# Side-chain replacements in a nanobody against a bacterial HEPN domain-containing protein

The target was a bacterial HEPN domain-containing protein, possibly a single domain of it.

Target sequence: MFEELKKQIDAIDGLRDQTAVSGGFARWRKQTEETLKSLYGDESAEVREFTSIYYTPLFLSCRMGDEAFDEAYRNGLEEARTLLSAIVEKVKRRS

Starting nanobody, numbered sequentially along its chain: DVQLQASGGGSVQAGGSLRLSCVASQNISNFLWMGWYRQVPGSQRERVALIYGDSTFYAGSVEGRFTISRDNAKNSIYLQMNNLKPEDSAVYYCRARANGYYWGQGTQVTVSS

Folding the sequences together gives this model.
């Protein structure tokens, strides 16, 4: 059911002020992964692409500003929005 | 909100050691990161150490001499400062990223040559 995926997309704005270690983000990430597995299977490209999104800096260094962690988290959320939105639009075109 | 209480500053001779403590009013296991910063008059605060999960990061000027650690049971982080130098003299602050950004009050470290 793609209505659940749309709910997961809509939830992203409320996550932006949380962190990669927050309970709300963890629940959203798990629920979204399970929705994609239900739709496409555990080994699908959709699941693999979603689970490969980073929500932390790719390279940790002592020179990073304190804001780099929040930036990486928000960038990861936007990657998720882009991916999930593309999936939903593909389904809409078929229906 | 989160309150952070830094302590352990004092005066020491060059080559000496001090250990700073920072106690949080909330469970730090839920914080994204915590760190130690220092400030000399007329300068911006600089980060000297950061703890993020199991990872630690240090400014080059203190690497090998300072060690940040975390004790979740005591809601505390620490900064062990060894082989102290006069240029380490500053007010030291702890900072946390929790549901927002929080600063502790400073603790003065003075290193005599």
């Amino acid at each position: 059911m793609f209505e659940e995926l749309k709910k997961q997309i809509d939830a992203i704005d409320g996550l932006r002020d949380q962190t990669a270690v927050s309970g709300g983000f963890a629940r959203w990430r798990k629920q979204t992964e399970e929705t994609l597995k239900s739709l496409y299977g555990d080994e699908s490209a959709e699941v693999r692409e979603f689970t490969s999104i980073y929500y932390t800096p790719l390279f940790l260094s002592c020179r990073m500003g304190d804001e780099a962690f929040d930036e990486a988290y928000r960038n990861g959320l936007e990657e998720a929005r882009t991916l999930l939105s593309a999936i939903v639009e593909k389904v809409k075109r078929r229906s | 909100d989160v309150q952070l209480q830094a302590s352990g500053g004092g005066s020491v001779q060059a080559g000496g050691s001090l250990r700073l403590s920072c106690v949080a009013s909330q469970n730090i296991s839920n914080f994204l990161w915590m760190g130690w910063y220092r400030q000399v008059p007329g300068s911006q605060r600089e980060r000297v150490a950061l703890i993020y999960g199991d990872s630690t990061f240090y400014a080059g000027s203190v690497e090998g001499r300072f060690t940040i650690s975390r004790d979740n049971a005591k809601n505390s982080i620490y900064l062990q400062m060894n082989n102290l130098k006069p240029e380490d003299s500053a007010v030291y602050y702890c900072r946390a990223r929790a549901n927002g950004y929080y600063w502790g009050q400073g603790t003065q470290v003075t290193v005599s040559s």

All structures and binding outcomes described here were predicted by computer, not measured.

## CDR2 and the loop around target Leu60

The first mutant, Y52F, was favored by the calculation over the starting design and was carried forward. Binder Tyr52, in CDR2, had packed against target Thr56, Leu60 and Phe69, and phenylalanine kept all three contacts. The tyrosine hydroxyl had made no hydrogen bond to the target, so its removal probably spared a polar group from sitting unpaired on a largely nonpolar patch.

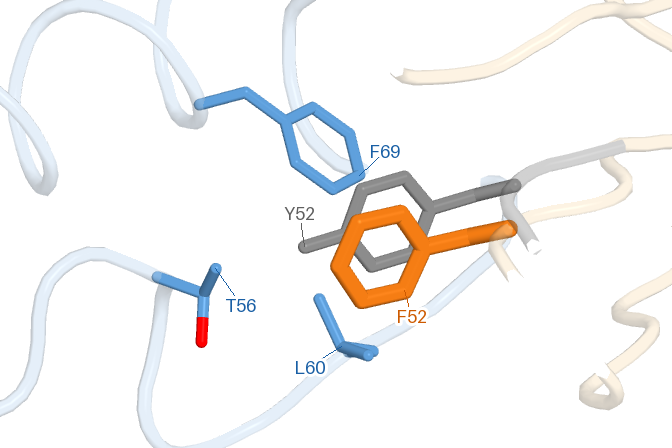
Y52F beside target Thr56, Leu60 and Phe69, with the old side chain in gray, the new one in orange and target residues in blue. These views use one predicted model apiece and draw its polar contacts as dashes; only those that persist from model to model count as bonds in the text.

S55R ranked worse than the best design so far and was dropped. Binder Ser55 in CDR2 had no consistent contact with the target, whereas arginine reached target Leu60. A leucine offers nothing to pair with a positive charge, which may be why the added contact brought no benefit.

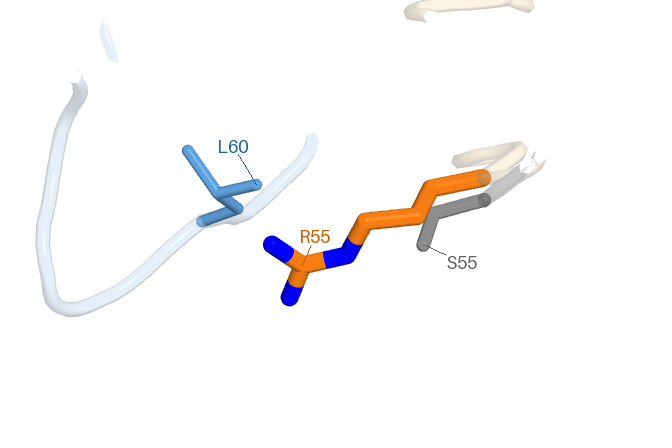
S55R with target Leu60.

With F57V, predicted affinity rose, and the replacement was kept alongside Y52F. Binder Phe57 in CDR2 had lain against target Leu60, Ser61 and Cys62; valine touched only Leu60 and Cys62. A compact, branched side chain may have fitted this loop more comfortably than a ring.

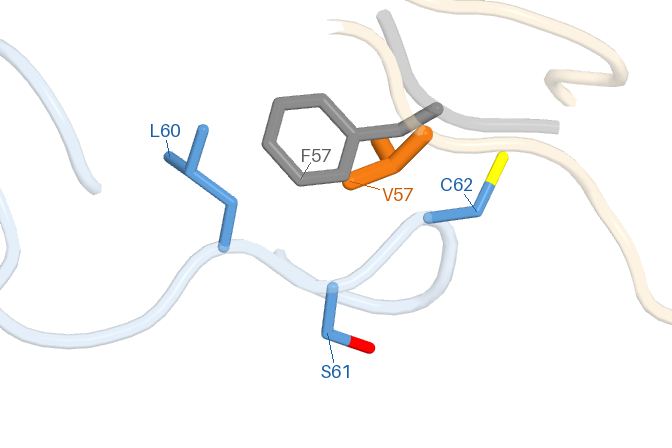
F57V beside target Leu60, Ser61 and Cys62.

## Contacts near target Phe69 and Pro57

The modelled interface deteriorated with W33F, so tryptophan was retained. At this CDR1 position both side chains packed against target Asp66 and Phe69, and in the mutant binder Tyr101 gained a hydrogen bond to the Asp66 backbone. The broader tryptophan ring probably covered the surface more fully, an advantage that the new bond did not replace.

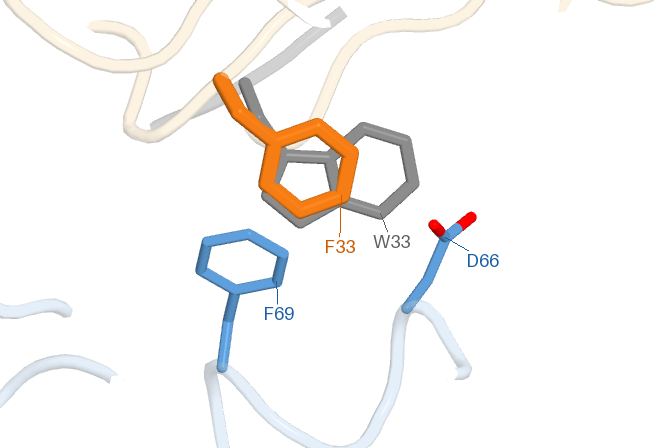
W33F with target Asp66 and Phe69.

S55R, now made in the design carrying Val57, ranked about level with it and was not adopted. Binder Ser55 only grazed target Leu60, while arginine packed against it and formed a hydrogen bond to the backbone of target Pro57. That bond may have offset the cost of placing a long, charged side chain here, but in neither background did arginine help.

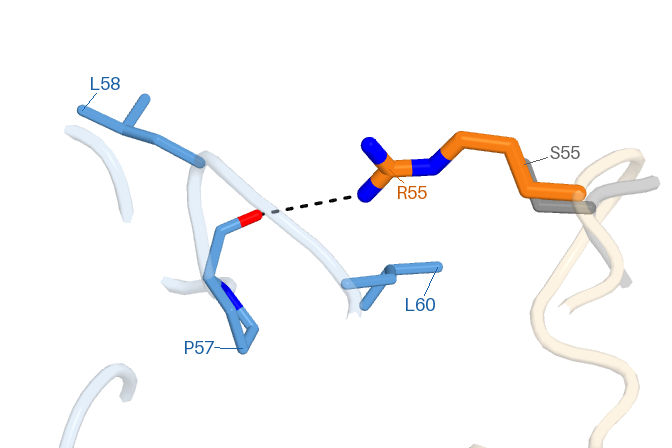
S55R near target Pro57, Leu58 and Leu60.

## Around target Asp66 and Asp70

The double mutant F31L + R95N was strongly disfavored by the calculation and was discarded. Binder Phe31 in CDR1 had only brushed target Val21, whereas Arg95 in CDR3 had formed a salt bridge with target Asp66. The mutant could not be placed reliably on the target. Short, neutral asparagine cannot make that bridge, a plausible cause, although this result could not separate the two replacements.

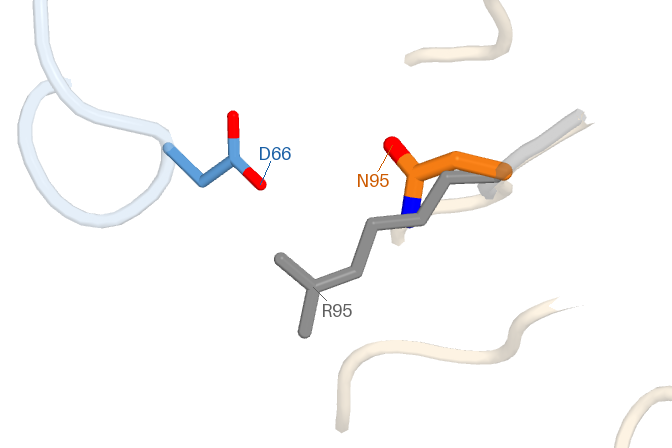
R95N near target Asp66, with the mutant laid onto the earlier design's pose.

L32E left predicted affinity essentially unchanged, and leucine stayed. Binder Leu32 in CDR1 had packed against target Thr19, Val21 and Phe69. Glutamate kept Thr19 and Phe69, lost Val21 and brought its negative charge close to that of target Asp70. Its methylene groups may have supplied enough packing, though the contacts did not explain why the like charges were tolerated.

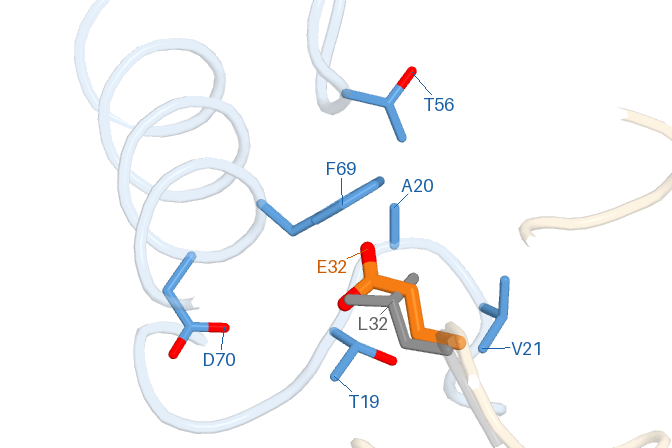
L32E among target Thr19, Val21, Phe69 and Asp70.

W33Y + Y101H ranked far worse than the best design so far and was rejected. Binder Trp33 had rested on target Asp66 and Phe69, while Tyr101 in CDR3 had packed against Asp66 and Glu67 and hydrogen-bonded to Asp70. No dependable binding arrangement emerged for the mutant. Shrinking two rings that flanked Asp66 may have removed too much packing, but the share due to each was unknown.

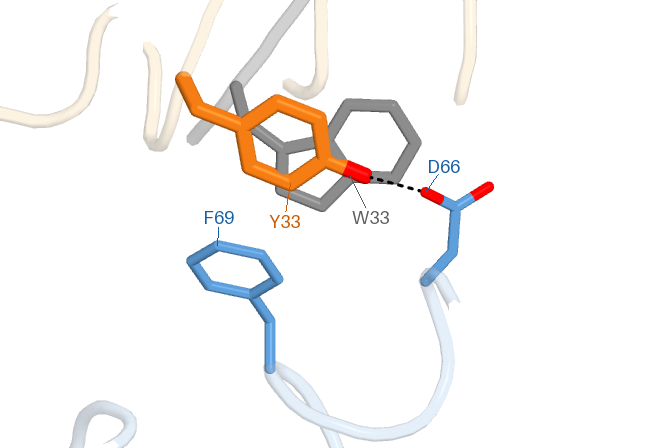
W33Y with target Asp66 and Phe69.

## Positions along CDR2 and CDR3

The calculation was indifferent to Y58F, which was not carried forward. At this CDR2 position, tyrosine and phenylalanine both made only glancing contact with target Cys62. The hydroxyl apparently mattered little at the edge of the interface.

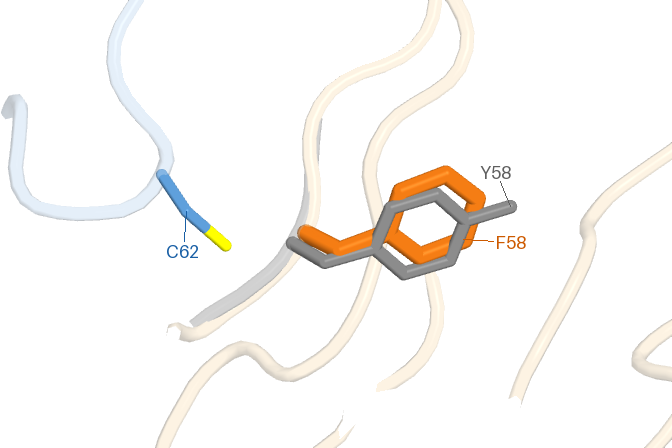
Y58F near target Cys62.

Predicted affinity fell sharply with F52N, and the best design so far stood. Binder Phe52 had packed against target Thr56, Leu60 and Phe69, whereas the asparagine mutant had no well-defined position on the target. A small polar amide was probably unable to cover the nonpolar surface that the ring had occupied.

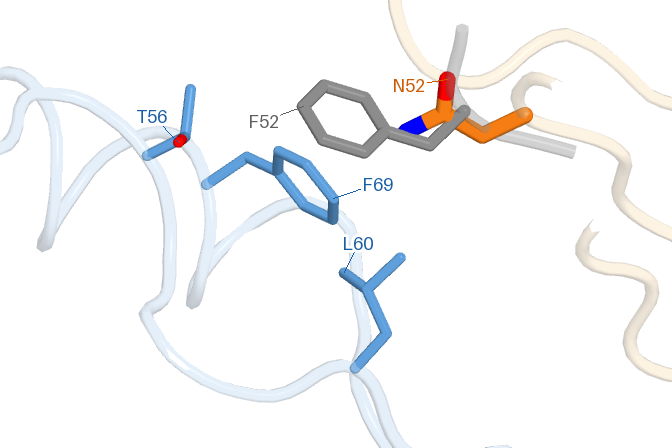
F52N with target Thr56, Leu60 and Phe69.

A98P also ranked far worse and was set aside. Alanine and proline at this CDR3 position both made only marginal contact with target Thr19, and the changes appeared elsewhere. Binder Arg47, in the framework, lost its hydrogen bond to the backbone of target Cys62, and binder Val57 traded its contact with Cys62 for one with Ser61. Proline restricts the backbone and lacks an amide hydrogen, so it may have altered CDR3 and shifted how the whole nanobody sat.

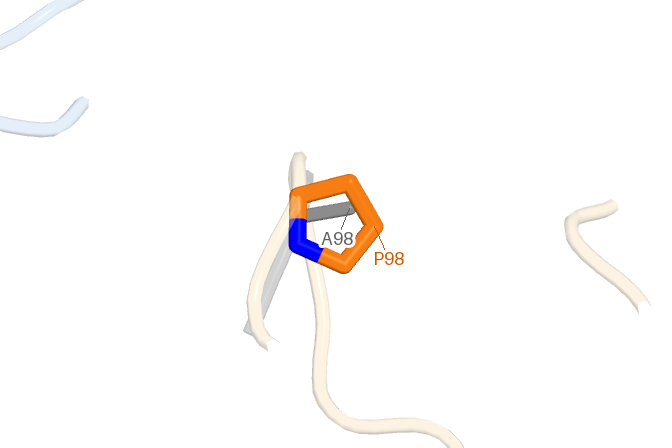
A98P, with no target residue close enough to be drawn.

## CDR1 and CDR2 around target Val21 and Phe69

F31R was heavily disfavored by the calculation and was not kept. Binder Phe31 had scarcely reached target Val21, yet with arginine the model found no convincing placement for the nanobody. So light a contact did not explain the loss. The ring may instead have supported the shape of CDR1, which also carried Leu32 and Trp33.

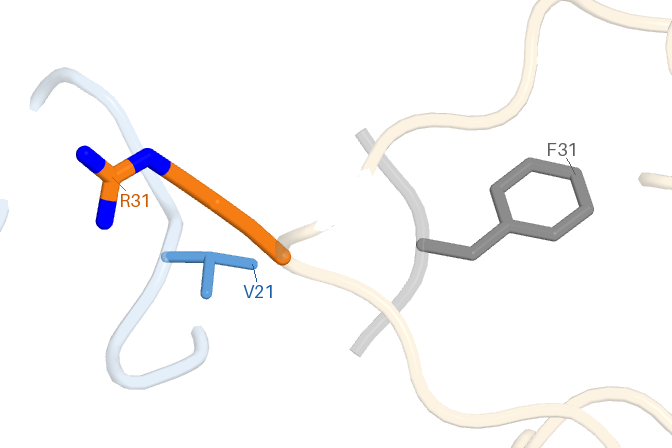
F31R near target Val21, with the mutant laid onto the earlier design's pose.

With L32H, predicted affinity fell, and binder Leu32 was again retained. Histidine touched the same target residues as leucine: Thr19, Val21 and Phe69. Polarity alone was an unlikely explanation, since glutamate had been tolerated. The rigid, flat ring may have fitted less well than either nonaromatic side chain.

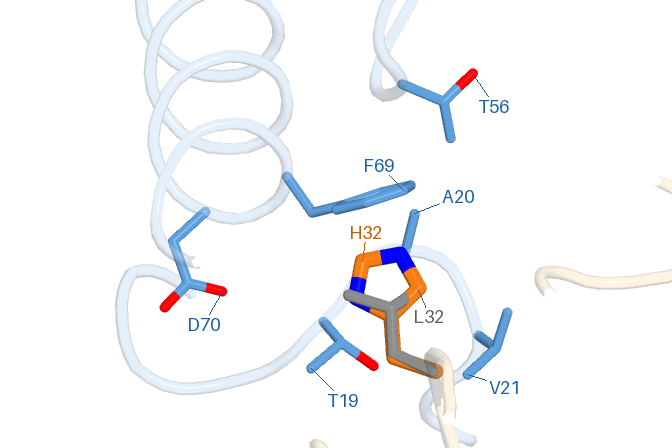
L32H among target Thr19, Val21, Phe69 and Asp70.

The modelled interface deteriorated greatly with F52M + S55F, and both replacements were dropped. The packing of binder Phe52 on target Thr56, Leu60 and Phe69, and the light touch of Ser55 on Leu60, gave way to a complex too uncertain to interpret. Flexible methionine may have been a poor substitute for the ring, or phenylalanine may have crowded position 55; neither was tested alone.

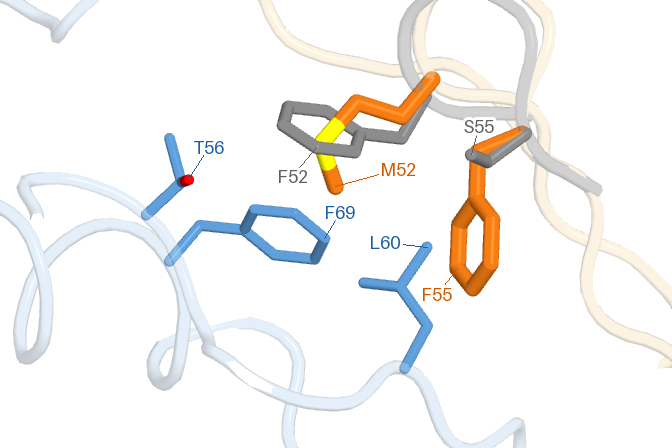
F52M + S55F near target Thr56, Leu60 and Phe69, with the mutant laid onto the earlier design's pose.

L32T + Y101N ranked far below the best design so far and was discarded. Binder Leu32 had covered target Thr19, Val21 and Phe69, and Tyr101 had contacted Asp66, Glu67 and Asp70. The mutant yielded no trustworthy binding geometry. Both new side chains were smaller and more polar, so lost packing at either site, or both, could have been responsible.

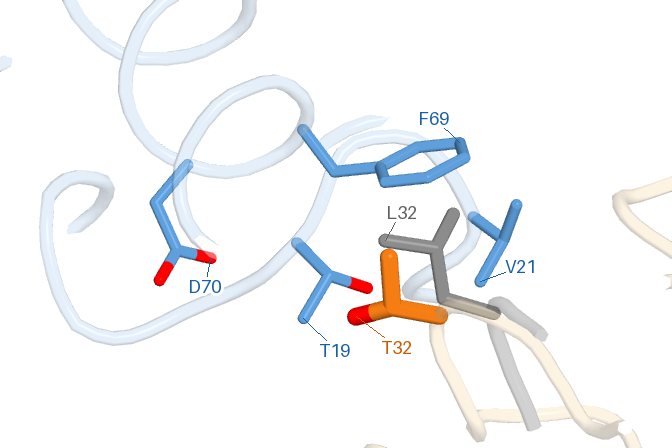
L32T with target Thr19, Val21, Phe69 and Asp70.

Predicted affinity dropped steeply with F52W, so binder Phe52 remained. Tryptophan kept target Leu60 and Phe69, lost Thr56, reached Pro57 and Phe59, and hydrogen-bonded to the Pro57 backbone. Elsewhere, binder Arg47 gained a hydrogen bond to the backbone of target Ser61, but binder Leu32 lost target Thr19 and binder Val57 lost target Cys62. The larger ring seemed to gain its own contacts by displacing other parts of the interface.

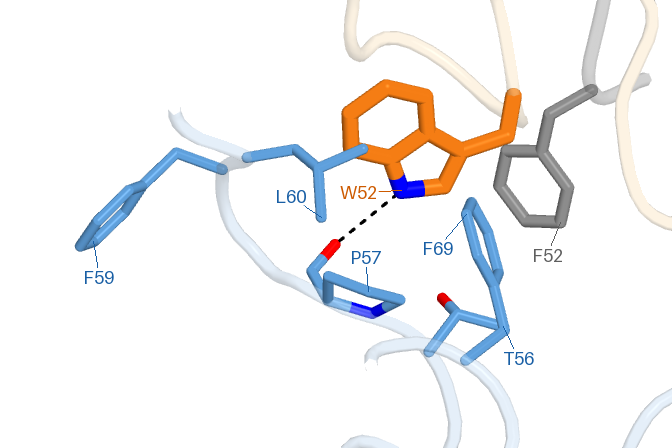
F52W among target Thr56, Pro57, Phe59, Leu60 and Phe69.

## Contacts near target Val21 and Glu67

F31L on its own ranked worse and was not adopted. Leucine, like binder Phe31, only skimmed target Val21, which again suggested a role for the ring within the nanobody. The loss was smaller than with F31L + R95N, implying that removal of binder Arg95 had added to the earlier decline.

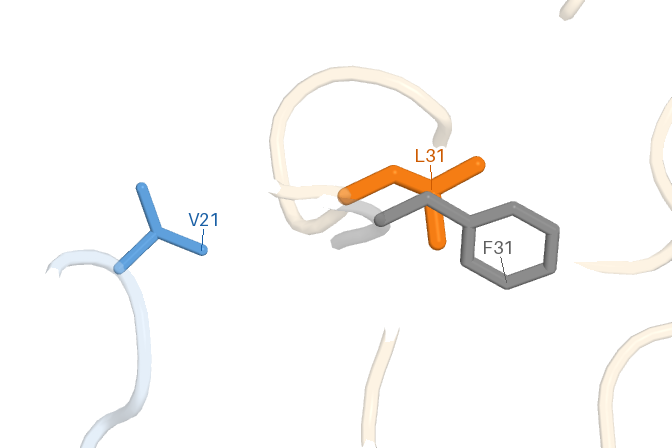
F31L near target Val21.

G53L + Y101F was favored by the calculation over the best design so far, and both replacements were kept. Binder Gly53 in CDR2 had made no lasting contact, and leucine just reached target Val21. Binder Phe101 preserved the packing on target Asp66 and Glu67 but gave up the tyrosine's hydrogen bond to Asp70. That bond was therefore dispensable in this combination, although the gain could not be assigned to either replacement.

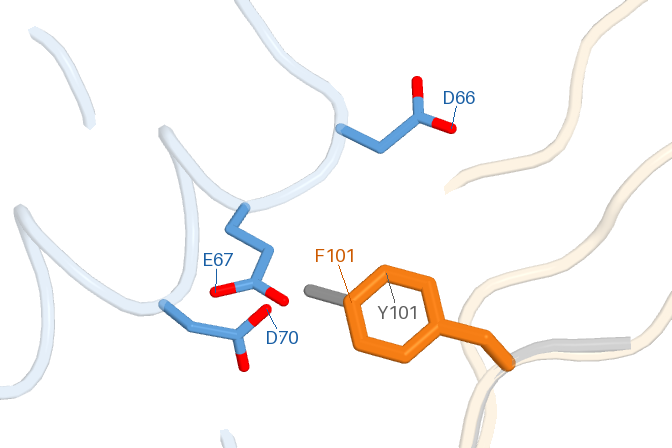
Y101F beside target Asp66, Glu67 and Asp70.

## The assembled interface

The best design overall carried Y52F + G53L + F57V + Y101F. It ranked far better than the starting nanobody, and its interface was predicted with moderate confidence.

Final sequence: DVQLQASGGGSVQAGGSLRLSCVASQNISNFLWMGWYRQVPGSQRERVALIFLDSTVYAGSVEGRFTISRDNAKNSIYLQMNNLKPEDSAVYYCRARANGFYWGQGTQVTVSS

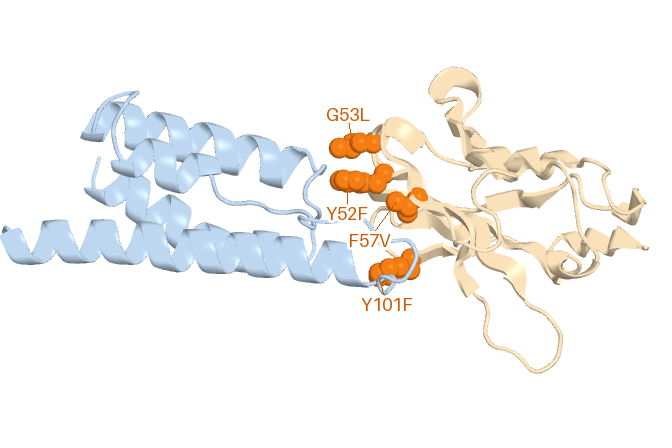
The whole final complex, with the target in pale blue, the binder in pale orange and the side chains that differ from the start as orange spheres.

The predictions favored a binder that complemented the target's acidic residues while packing around its Phe69. Target Asp66 formed salt bridges with binder Arg47 and Arg95 and a hydrogen bond with framework Tyr37, while target Asp70 paired with binder Arg97. Arg47 also bonded to the backbone of target Cys62 and Met64. Of these binder residues only Arg95 was ever replaced, so the case for keeping them rested mainly on their modelled contacts.

Around target Phe69, where binder Leu50 also packed, the calculation preferred tryptophan at binder position 33 and phenylalanine at 52, with leucine or glutamate acceptable at 32. It favored compact valine at 57 against the Leu60 loop, and phenylalanine at 31 despite its slight contact. Phenylalanine at 101, lying over target Asp66 and Glu67, was favored together with leucine at 53.

The replacements to avoid, according to the predictions, were asparagine or tryptophan at binder position 52, proline at 98, histidine at 32, phenylalanine at 33, and leucine or arginine at 31. Small polar residues at 95 or 101 were suspect, though tested only in double mutants. Extra contacts from arginine at 55 brought no predicted gain, so fit appeared to matter more than reach.